The target was a polymerase beta nucleotidyltransferase domain-containing protein from Gammaproteobacteria.

Target sequence: MIDLRDKDENAIIKIAIQTLGNNAEVWAYGSRVNGSSHDASDLDLVIKTPSNNPLLAEQLTKFKLGLQESNIPINVQSLDWNAIPENFKKNILMNYVVLIGGN

Starting nanobody (VHH), numbered sequentially along the chain: QVQLVESGGGLVQPGGSLRLSCVASGFTVRTSDMNWFRQAPGKEREFVAGVDALDGETYYADSVKGRFTVSRDDAKNTVYLQMNSLKPEDTGVYYCKRVARRGIPELWGQGTQVTVSS

Here is the predicted structure of the unmutated complex.
Amino acid sequence: MIDLRDKDENAIIKIAIQTLGNNAEVWAYGSRVNGSSHDASDLDLVIKTPSNNPLLAEQLTKFKLGLQESNIPINVQSLDWNAIPENFKKNILMNYVVLIGGN
Amino acid sequence: QVQLVESGGGLVQPGGSLRLSCVASGFTVRTSDMNWFRQAPGKEREFVAGVDALDGETYYADSVKGRFTVSRDDAKNTVYLQMNSLKPEDTGVYYCKRVARRGIPELWGQGTQVTVSS
């Protein structure tokens, strides 16, 4: 599923709840999802919010700071779904895992 | 004993329409992102359309946008793909997928054949 330690996954979920609120999905994609990862691979995340409740820049900043201040030993890249190019979205849709799902 | 079963495929002329169904057993479709993929002979599976669990937002590949509509009927535990204005390029086996999420692995149906030919 995701090449990620349970304790790091749990830390990400806790930080996401604290900074992003209740109505966000966080998707994992990239090497840790497609089976090409190694221990030093980045974790690639994208954050989705409902179209009528866009992700605020301050929410994303707080999420990134929360990750930076945590004990997670790998680099976590975090993007706003609404701020990435359509070709990038298309690639993510090919293979992703919902780390934090809607309700 | 979870499964997805697709149906509704068949032979259709260019410009025609088909409605595919994906019936889920052993889990509730509303709680997962549900996607449609297709595979033409000799090609890799490609994303077609999906509906998310967050608020039912839908996504489409560029090649089908405006022609295909994905929807979900929670009461029937079924995901649909309405395919209009079909082209020979739409020929392939169509698969329903439950997207993996924390603690729940991905799940694929066995597929349904769609053939667009004059």

All structures and binding effects described here were computed and would need confirmation by experiment.

The first variant carried R102→Y in CDR3 of the binder. R102 lay against target E9 and I13, formed a salt bridge with E9, and hydrogen-bonded to N10 and, backbone to backbone, to V98. With this edit, predicted affinity fell far below that of the starting design, which remained the reference. The variant could not be placed reliably on the target. Losing the charge pair with E9 may have been costly in this starting interface.

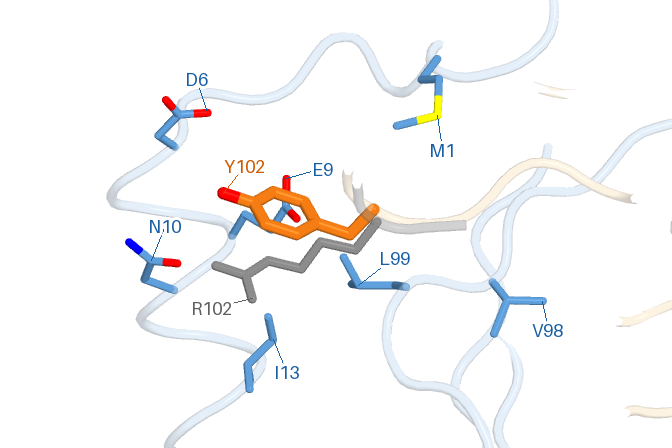
R102→Y, overlaid on the reference pose near target E9, N10, I13 and V98, with the old side chain in gray, the new one in orange and target residues in blue. Only one of the repeated predictions is pictured each time, with dashes for its possible hydrogen bonds; only those that persist from model to model count as bonds in the text.

R102→M replaced the same arginine, the partner of target E9, N10 and I13, with a flexible, uncharged side chain. Modeling suggested that the binder lost much of its affinity, and the edit was dropped. No dependable complex emerged. Methionine resembles the aliphatic stem of arginine but lacks its polar tip, so that stem alone was apparently insufficient in this design.

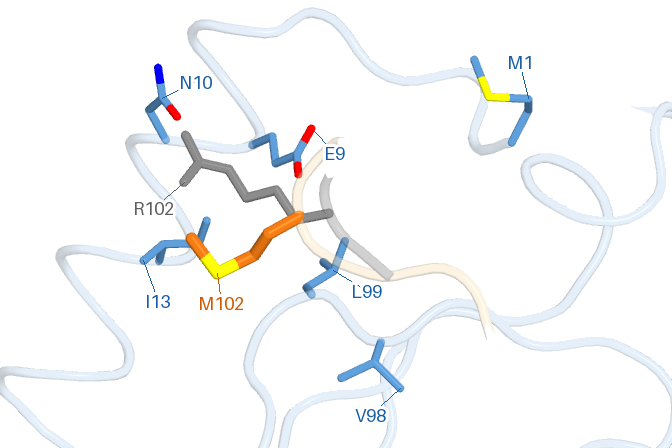
R102→M near target E9, N10, I13 and V98.

L54→S altered CDR2, where the leucine contacted target E25, K48, T49 and P50 and made a backbone hydrogen bond to E25. When the edit was applied, computed binding went down sharply, and leucine was kept. The binding geometry became uncertain. Serine could still offer the backbone bond, so the loss more likely reflected the missing side-chain bulk.

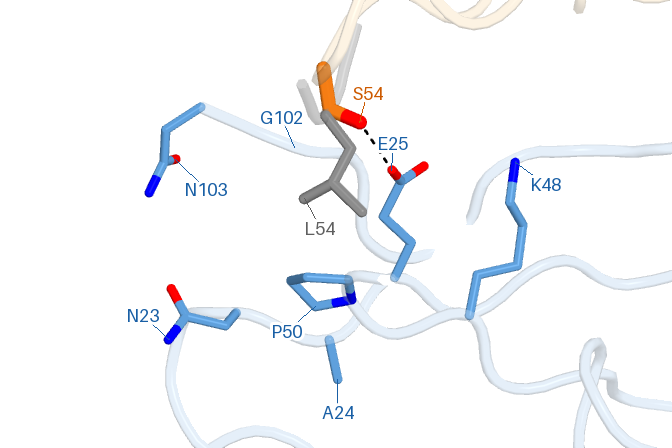
L54→S near target E25, K48 and P50.

D55→W changed the next CDR2 residue, an aspartate that only grazed target P50 and S51. Our model suggested that the edit enhanced recognition of the target, and this variant became the reference. W55 rested against target N23 and P50. Binder L54 exchanged its contacts with target T49 and P50 for one with A24, binder D33 reached target V98, and binder N35 gained a hydrogen bond to target Y96, while binder Y59 lost its bond to target K48. The indole probably covered surface that aspartate had left unused, since proline rings pair well with aromatic faces.

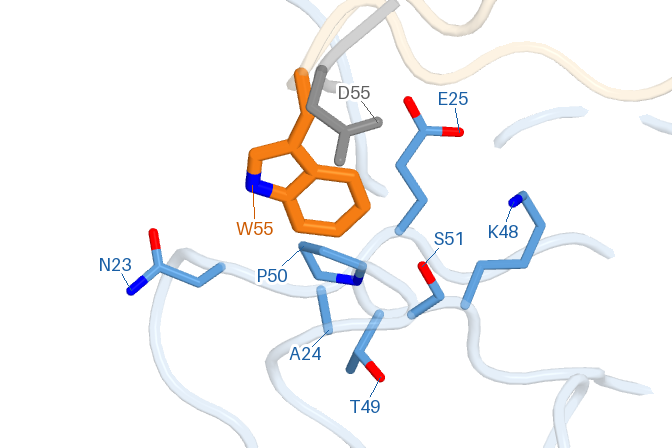
D55→W near target N23, P50 and S51.

V99→I added a methylene group to a CDR3 residue that touched target Y96. The edit was expected to leave the strength of the complex about unchanged and was not adopted. I99 kept the Y96 contact. Binder T31 gained a contact with target N103, and binder D33 lost its hydrogen bond to target Y96. Either branched hydrophobic side chain seemed adequate beside this tyrosine.

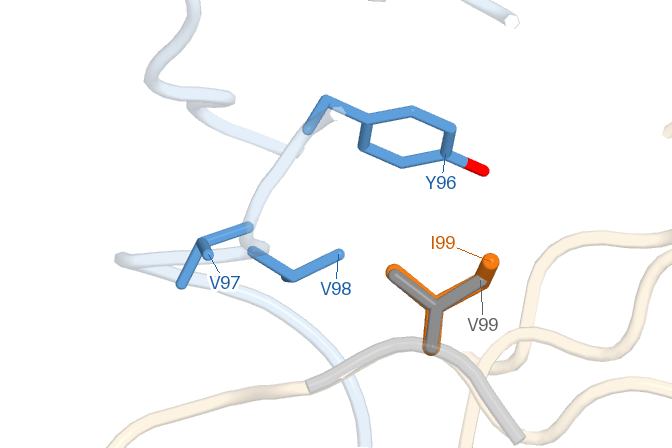
V99→I near target Y96, V97 and V98.

R102→Q was made in the W55 reference, where the arginine contacted target E9 and I13 and shared a backbone hydrogen bond with V98, but showed no salt bridge. For this variant, the interface was predicted to bind about as well as before, and the reference stood. Q102 touched target E9 and hydrogen-bonded to it. A neutral donor could apparently stand in for arginine here, possibly because W55 had made the binder less reliant on this position.

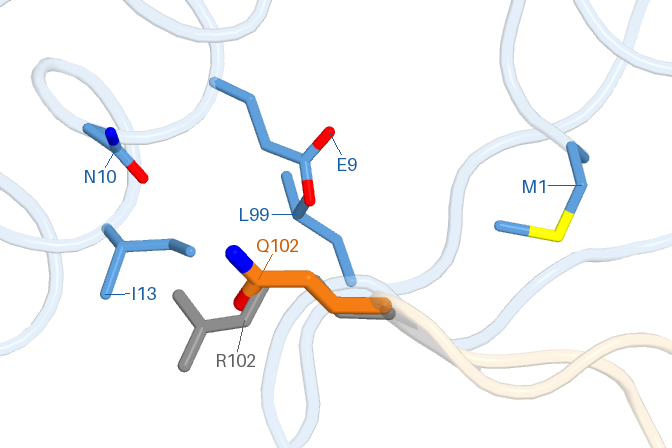
R102→Q near target E9, N10 and I13.

W55→F reduced the size of the CDR2 aromatic group that lay against target N23 and P50. With this edit, predicted affinity increased, and the variant became the reference. F55 retained both contacts and added target A24 and T49, although binder L54 lost target A24 and binder Y59 lost target K48. The smaller ring probably settled more closely between the two stretches of target chain.

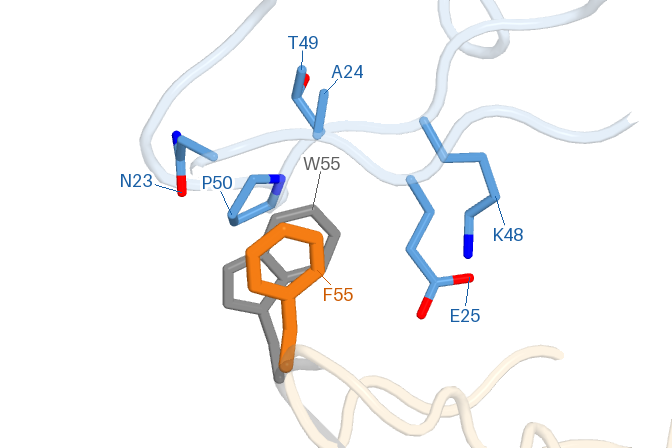
W55→F near target N23, A24, T49 and P50.

S32→F introduced a ring at a CDR1 position that had no consistent contact with the target. Modeling suggested that the binder retained about the same affinity, and serine was kept. F32 did not engage the target either. Contacts appeared elsewhere, from binder D33, L54 and Y59 to target Y96, A24 and K48, respectively, without evident benefit. The added hydrophobic surface presumably had nothing on the target to cover.

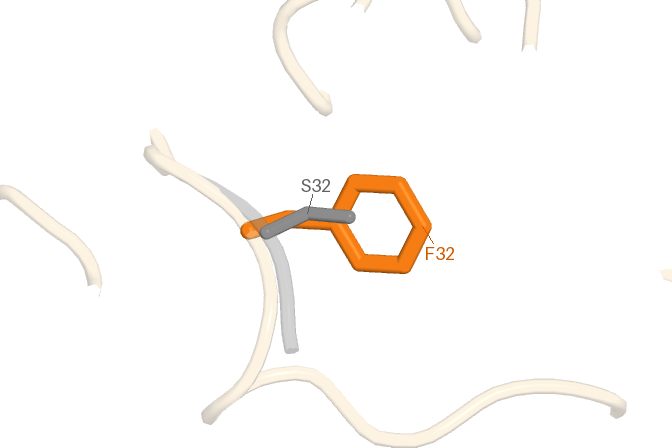
S32→F, with no target residue close enough to be drawn.

A53→K placed a long, positive side chain in CDR2, where the alanine made a backbone hydrogen bond to target E25. Once the edit was applied, computed binding dropped steeply, and the reference was unchanged. K53 hydrogen-bonded to the backbone of target G101, and binder L54 regained target A24. However, the bond from position 53 to target E25 disappeared, and no salt bridge replaced it. Accommodating the longer side chain may have disturbed the close approach of the loop to E25.

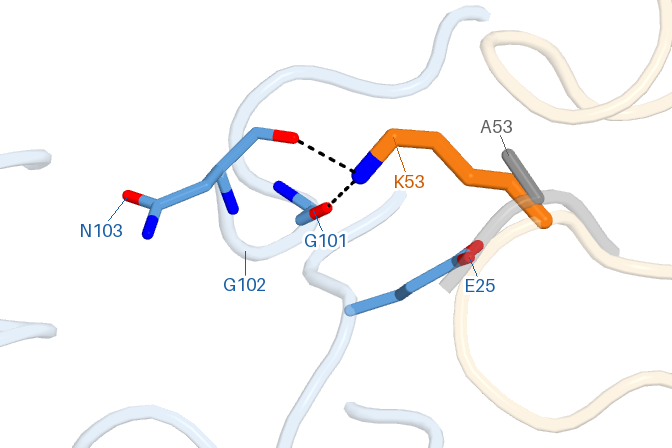
A53→K near target E25 and G101.

N35→R replaced the CDR1 asparagine that hydrogen-bonded to target Y96. Our model suggested that the edit severely hindered recognition, and it was discarded. No reliable arrangement of the two proteins was obtained. Arginine was probably too large for this site, and the neighboring target residues W27, L93 and Y96 offered no countercharge.

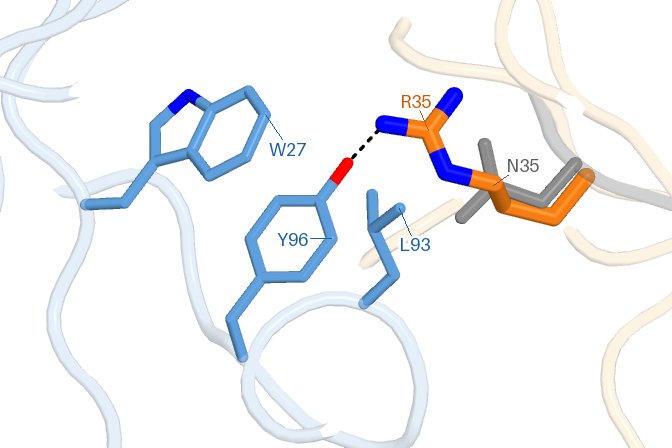
N35→R near target W27, L93 and Y96.

N35→Y exchanged the same hydrogen-bond partner of target Y96 for an uncharged aromatic residue. The edit was expected to weaken the complex greatly, so asparagine stayed. Y35 still bonded to target Y96 and lay against both it and L93. Binder F55 and E57 gained a contact and a salt bridge, respectively, with target K48. Meanwhile, binder Y59 lost its hydrogen bond to target Y96, binder D33 lost target V98, and binder E57 lost target P50. Together, the two variants at position 35 suggested that a large side chain disturbed the surrounding fit, even when it made contacts of its own.

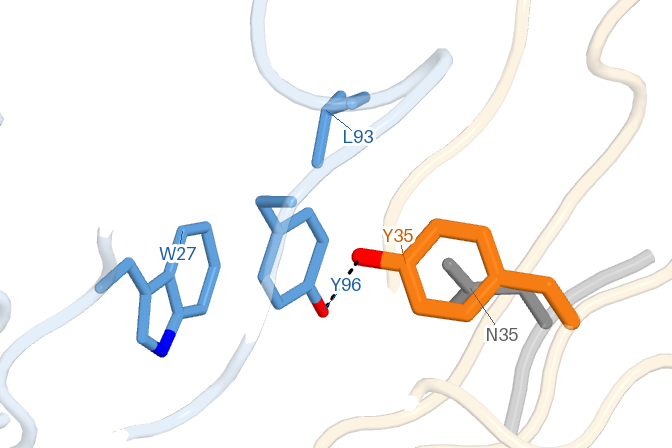
N35→Y near target W27, L93 and Y96.

L54→H put a polar ring in place of the leucine, which in this reference touched target E25 and bonded to it through the backbone. For this variant, the interface was predicted to bind much as before, and the edit was not carried forward. H54 preserved both interactions and added a hydrogen bond to the backbone of target N22. Binder R30 and A53 formed backbone hydrogen bonds to target N103, and binder F55 reached target E25. Set beside serine, histidine suggested that bulk mattered more than hydrophobicity here, although the two were tested in different references.

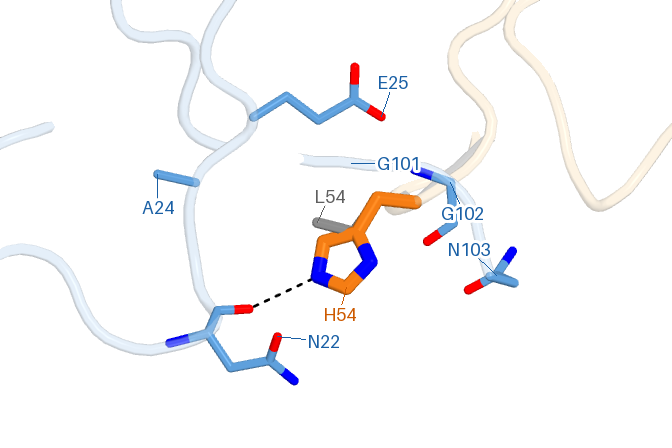
L54→H near target N22, A24 and E25.

A100→S added a hydroxyl to a CDR3 residue that contacted target V97 and paired its backbone with that of V98. With this edit, predicted affinity stayed about level, and alanine was retained. S100 made the same interactions, and binder Y59 regained target K48. The hydroxyl found no target partner, and the backbone pairing was probably served equally well by either small residue.

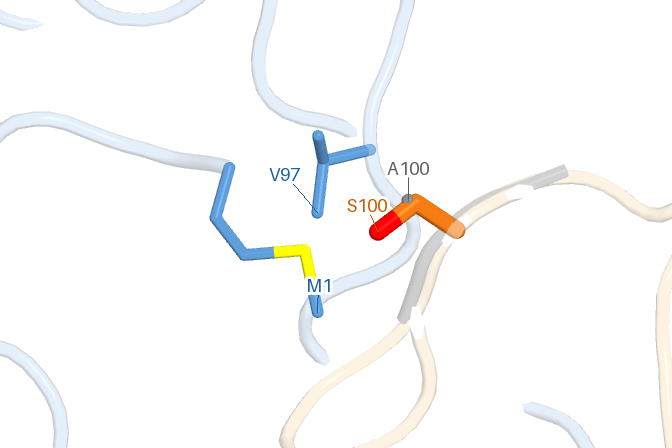
A100→S near target M1 and V97.

A53→Y put an aromatic ring on the CDR2 residue whose backbone bonded to target E25. Modeling suggested that the binder lost affinity, and the edit was set aside. Y53 lay against target E25 and G101 and hydrogen-bonded to the G101 backbone, while binder Y59 touched target K48. As with lysine, the backbone bond to E25 was lost. The new ring contacts may explain why the predicted penalty was smaller, but both variants pointed to a preference for a small residue.

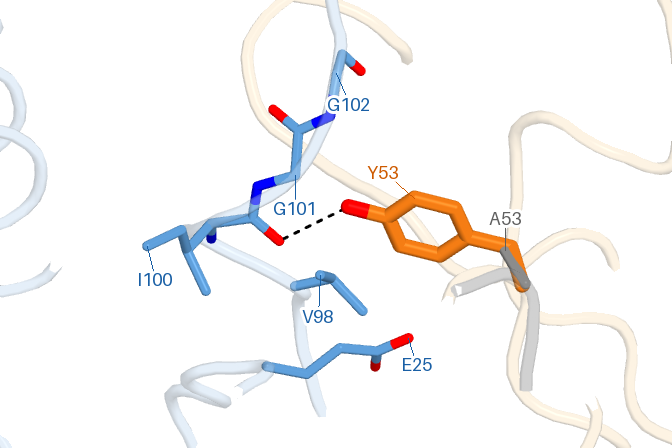
A53→Y near target E25 and G101.

D33→T removed a negative charge from CDR1. The aspartate hydrogen-bonded to target Y96 and touched V98, but also sat close to the like charge of target E25. When the edit was applied, computed binding went up, and the variant became the reference. T33 contacted target Y96 and V98 without the hydrogen bond, and binder F55 gained a contact with target E25. Relief of charge repulsion, together with a methyl group suited to the two hydrophobic neighbors, probably outweighed the lost bond.

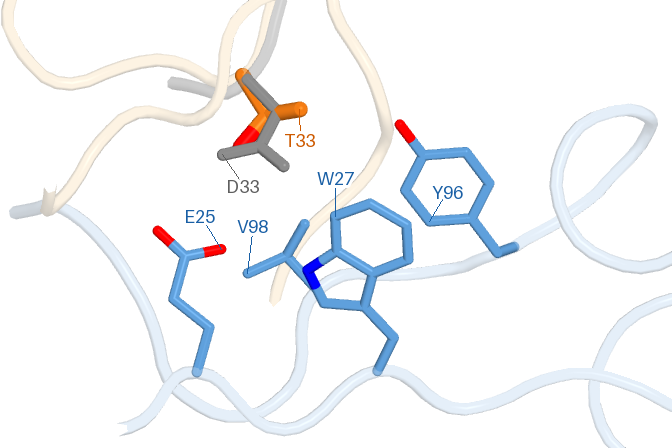
D33→T near target E25, Y96 and V98.

R102→Y was tested again, now with T33 and F55 present. The arginine had its original interactions with target E9, N10, I13 and V98, including the salt bridge. Our model suggested that the edit had little effect on recognition, and arginine was kept. Y102 contacted target I2, L4, D6, E9 and L99, hydrogen-bonded to the D6 side chain and the L4 and D6 backbones, and retained the V98 backbone pairing. Binder R101 gave up target V98 and bonded to the backbone of target G102. The contrast with the first variant suggested that, with better support from CDR1 and CDR2, tyrosine could use a neighboring patch to compensate for the salt bridge.

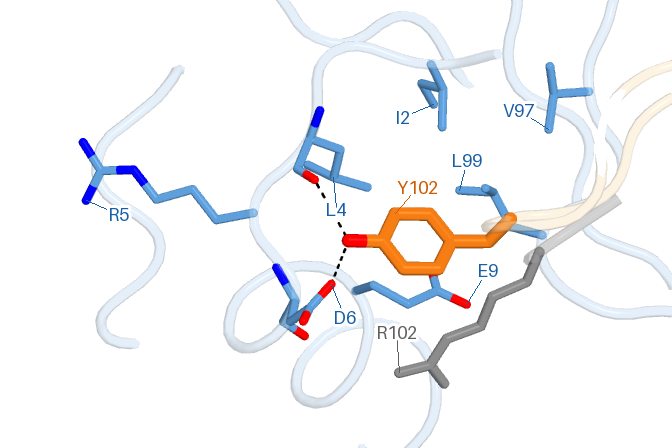
R102→Y near target I2, L4, D6, E9 and L99.

R101→Y changed the adjacent CDR3 arginine, which lay against target V98 and N103. The edit was expected to leave the complex about as strong, and the reference was retained. Y101 kept those contacts, added target I100 and G102, and hydrogen-bonded to the G102 backbone. Binder R102 gained target L99 but no longer nestled against target E9. These changes may have offset one another, and the positive charge at position 101 appeared dispensable.

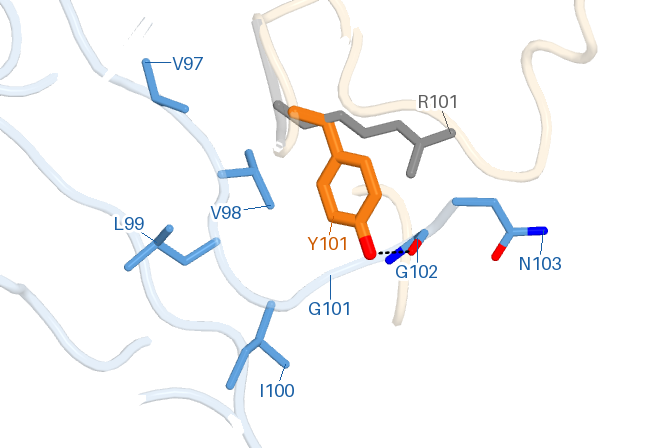
R101→Y near target V98, I100, G102 and N103.

F55→D restored the starting residue in place of the ring that contacted target N23, A24, E25 and P50. For this variant, the interface was predicted to bind far worse, and phenylalanine stayed. The complex could not be modeled with confidence. Aspartate removed the aromatic surface and returned a negative charge to the vicinity of target E25, and either effect could have contributed.

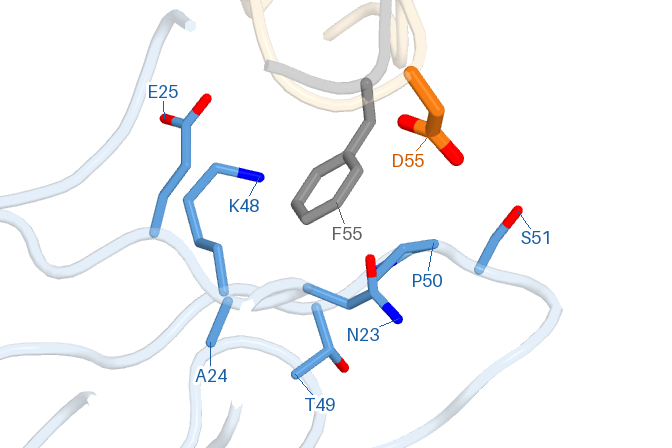
F55→D near target N23, A24, E25 and P50.

D52→R reversed a charge in CDR2. The aspartate formed a salt bridge with target K48 while touching the like-charged E25. With this edit, predicted affinity decreased sharply, and the reference was kept. No well-defined binding mode was found. Although arginine might have paired with target E25, it forfeited the salt bridge and brought a bulky positive group toward K48, which probably cost more.

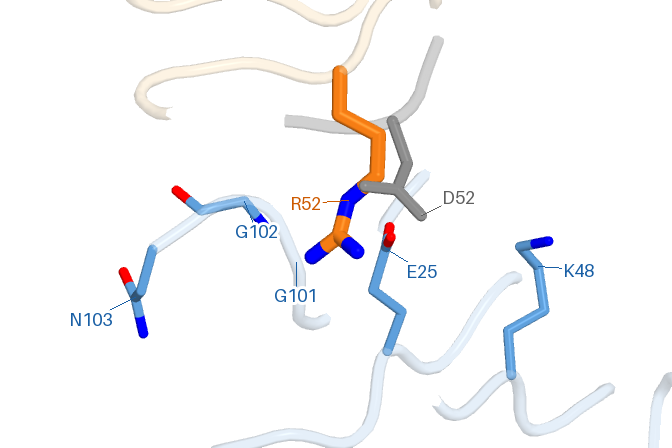
D52→R near target E25 and K48.

The best design overall carried D33→T + D55→F, the latter reached by way of tryptophan. It had a confidently modeled interface and was predicted to bind far better than the starting nanobody.

Final sequence: QVQLVESGGGLVQPGGSLRLSCVASGFTVRTSTMNWFRQAPGKEREFVAGVDALFGETYYADSVKGRFTVSRDDAKNTVYLQMNSLKPEDTGVYYCKRVARRGIPELWGQGTQVTVSS

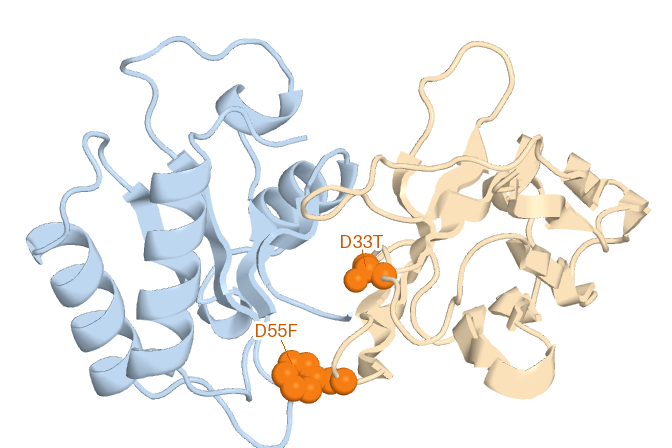
The final complex, with the target in pale blue, the binder in pale orange and the side chains from D33→T + D55→F as orange spheres.

For this target, the predictions favored an aromatic residue at binder position 55, phenylalanine more than tryptophan, covering target N23, A24, E25 and P50. They also favored the small, neutral threonine at position 33, against target Y96 and V98. Around these, they supported keeping binder D52 paired with target K48, a small residue at 53, leucine or histidine at 54 beside target E25, and the compact N35 bonded to target Y96. Binder F37, F47 and Y59, which covered target M94, L93 and W27, were never varied.

CDR3 paired with the backbone of target V98 and accepted conservative edits at positions 99 and 100, as well as tyrosine at 101. Arginine at 102, facing target E9, was the most dependable choice, with alternatives tolerated only in designs that already had an aromatic residue at 55. The predictions disfavored aspartate at 33 or 55, arginine at 52, serine at 54, and large side chains at 35 or 53, where additional contacts did not make up for the apparent disruption of existing ones.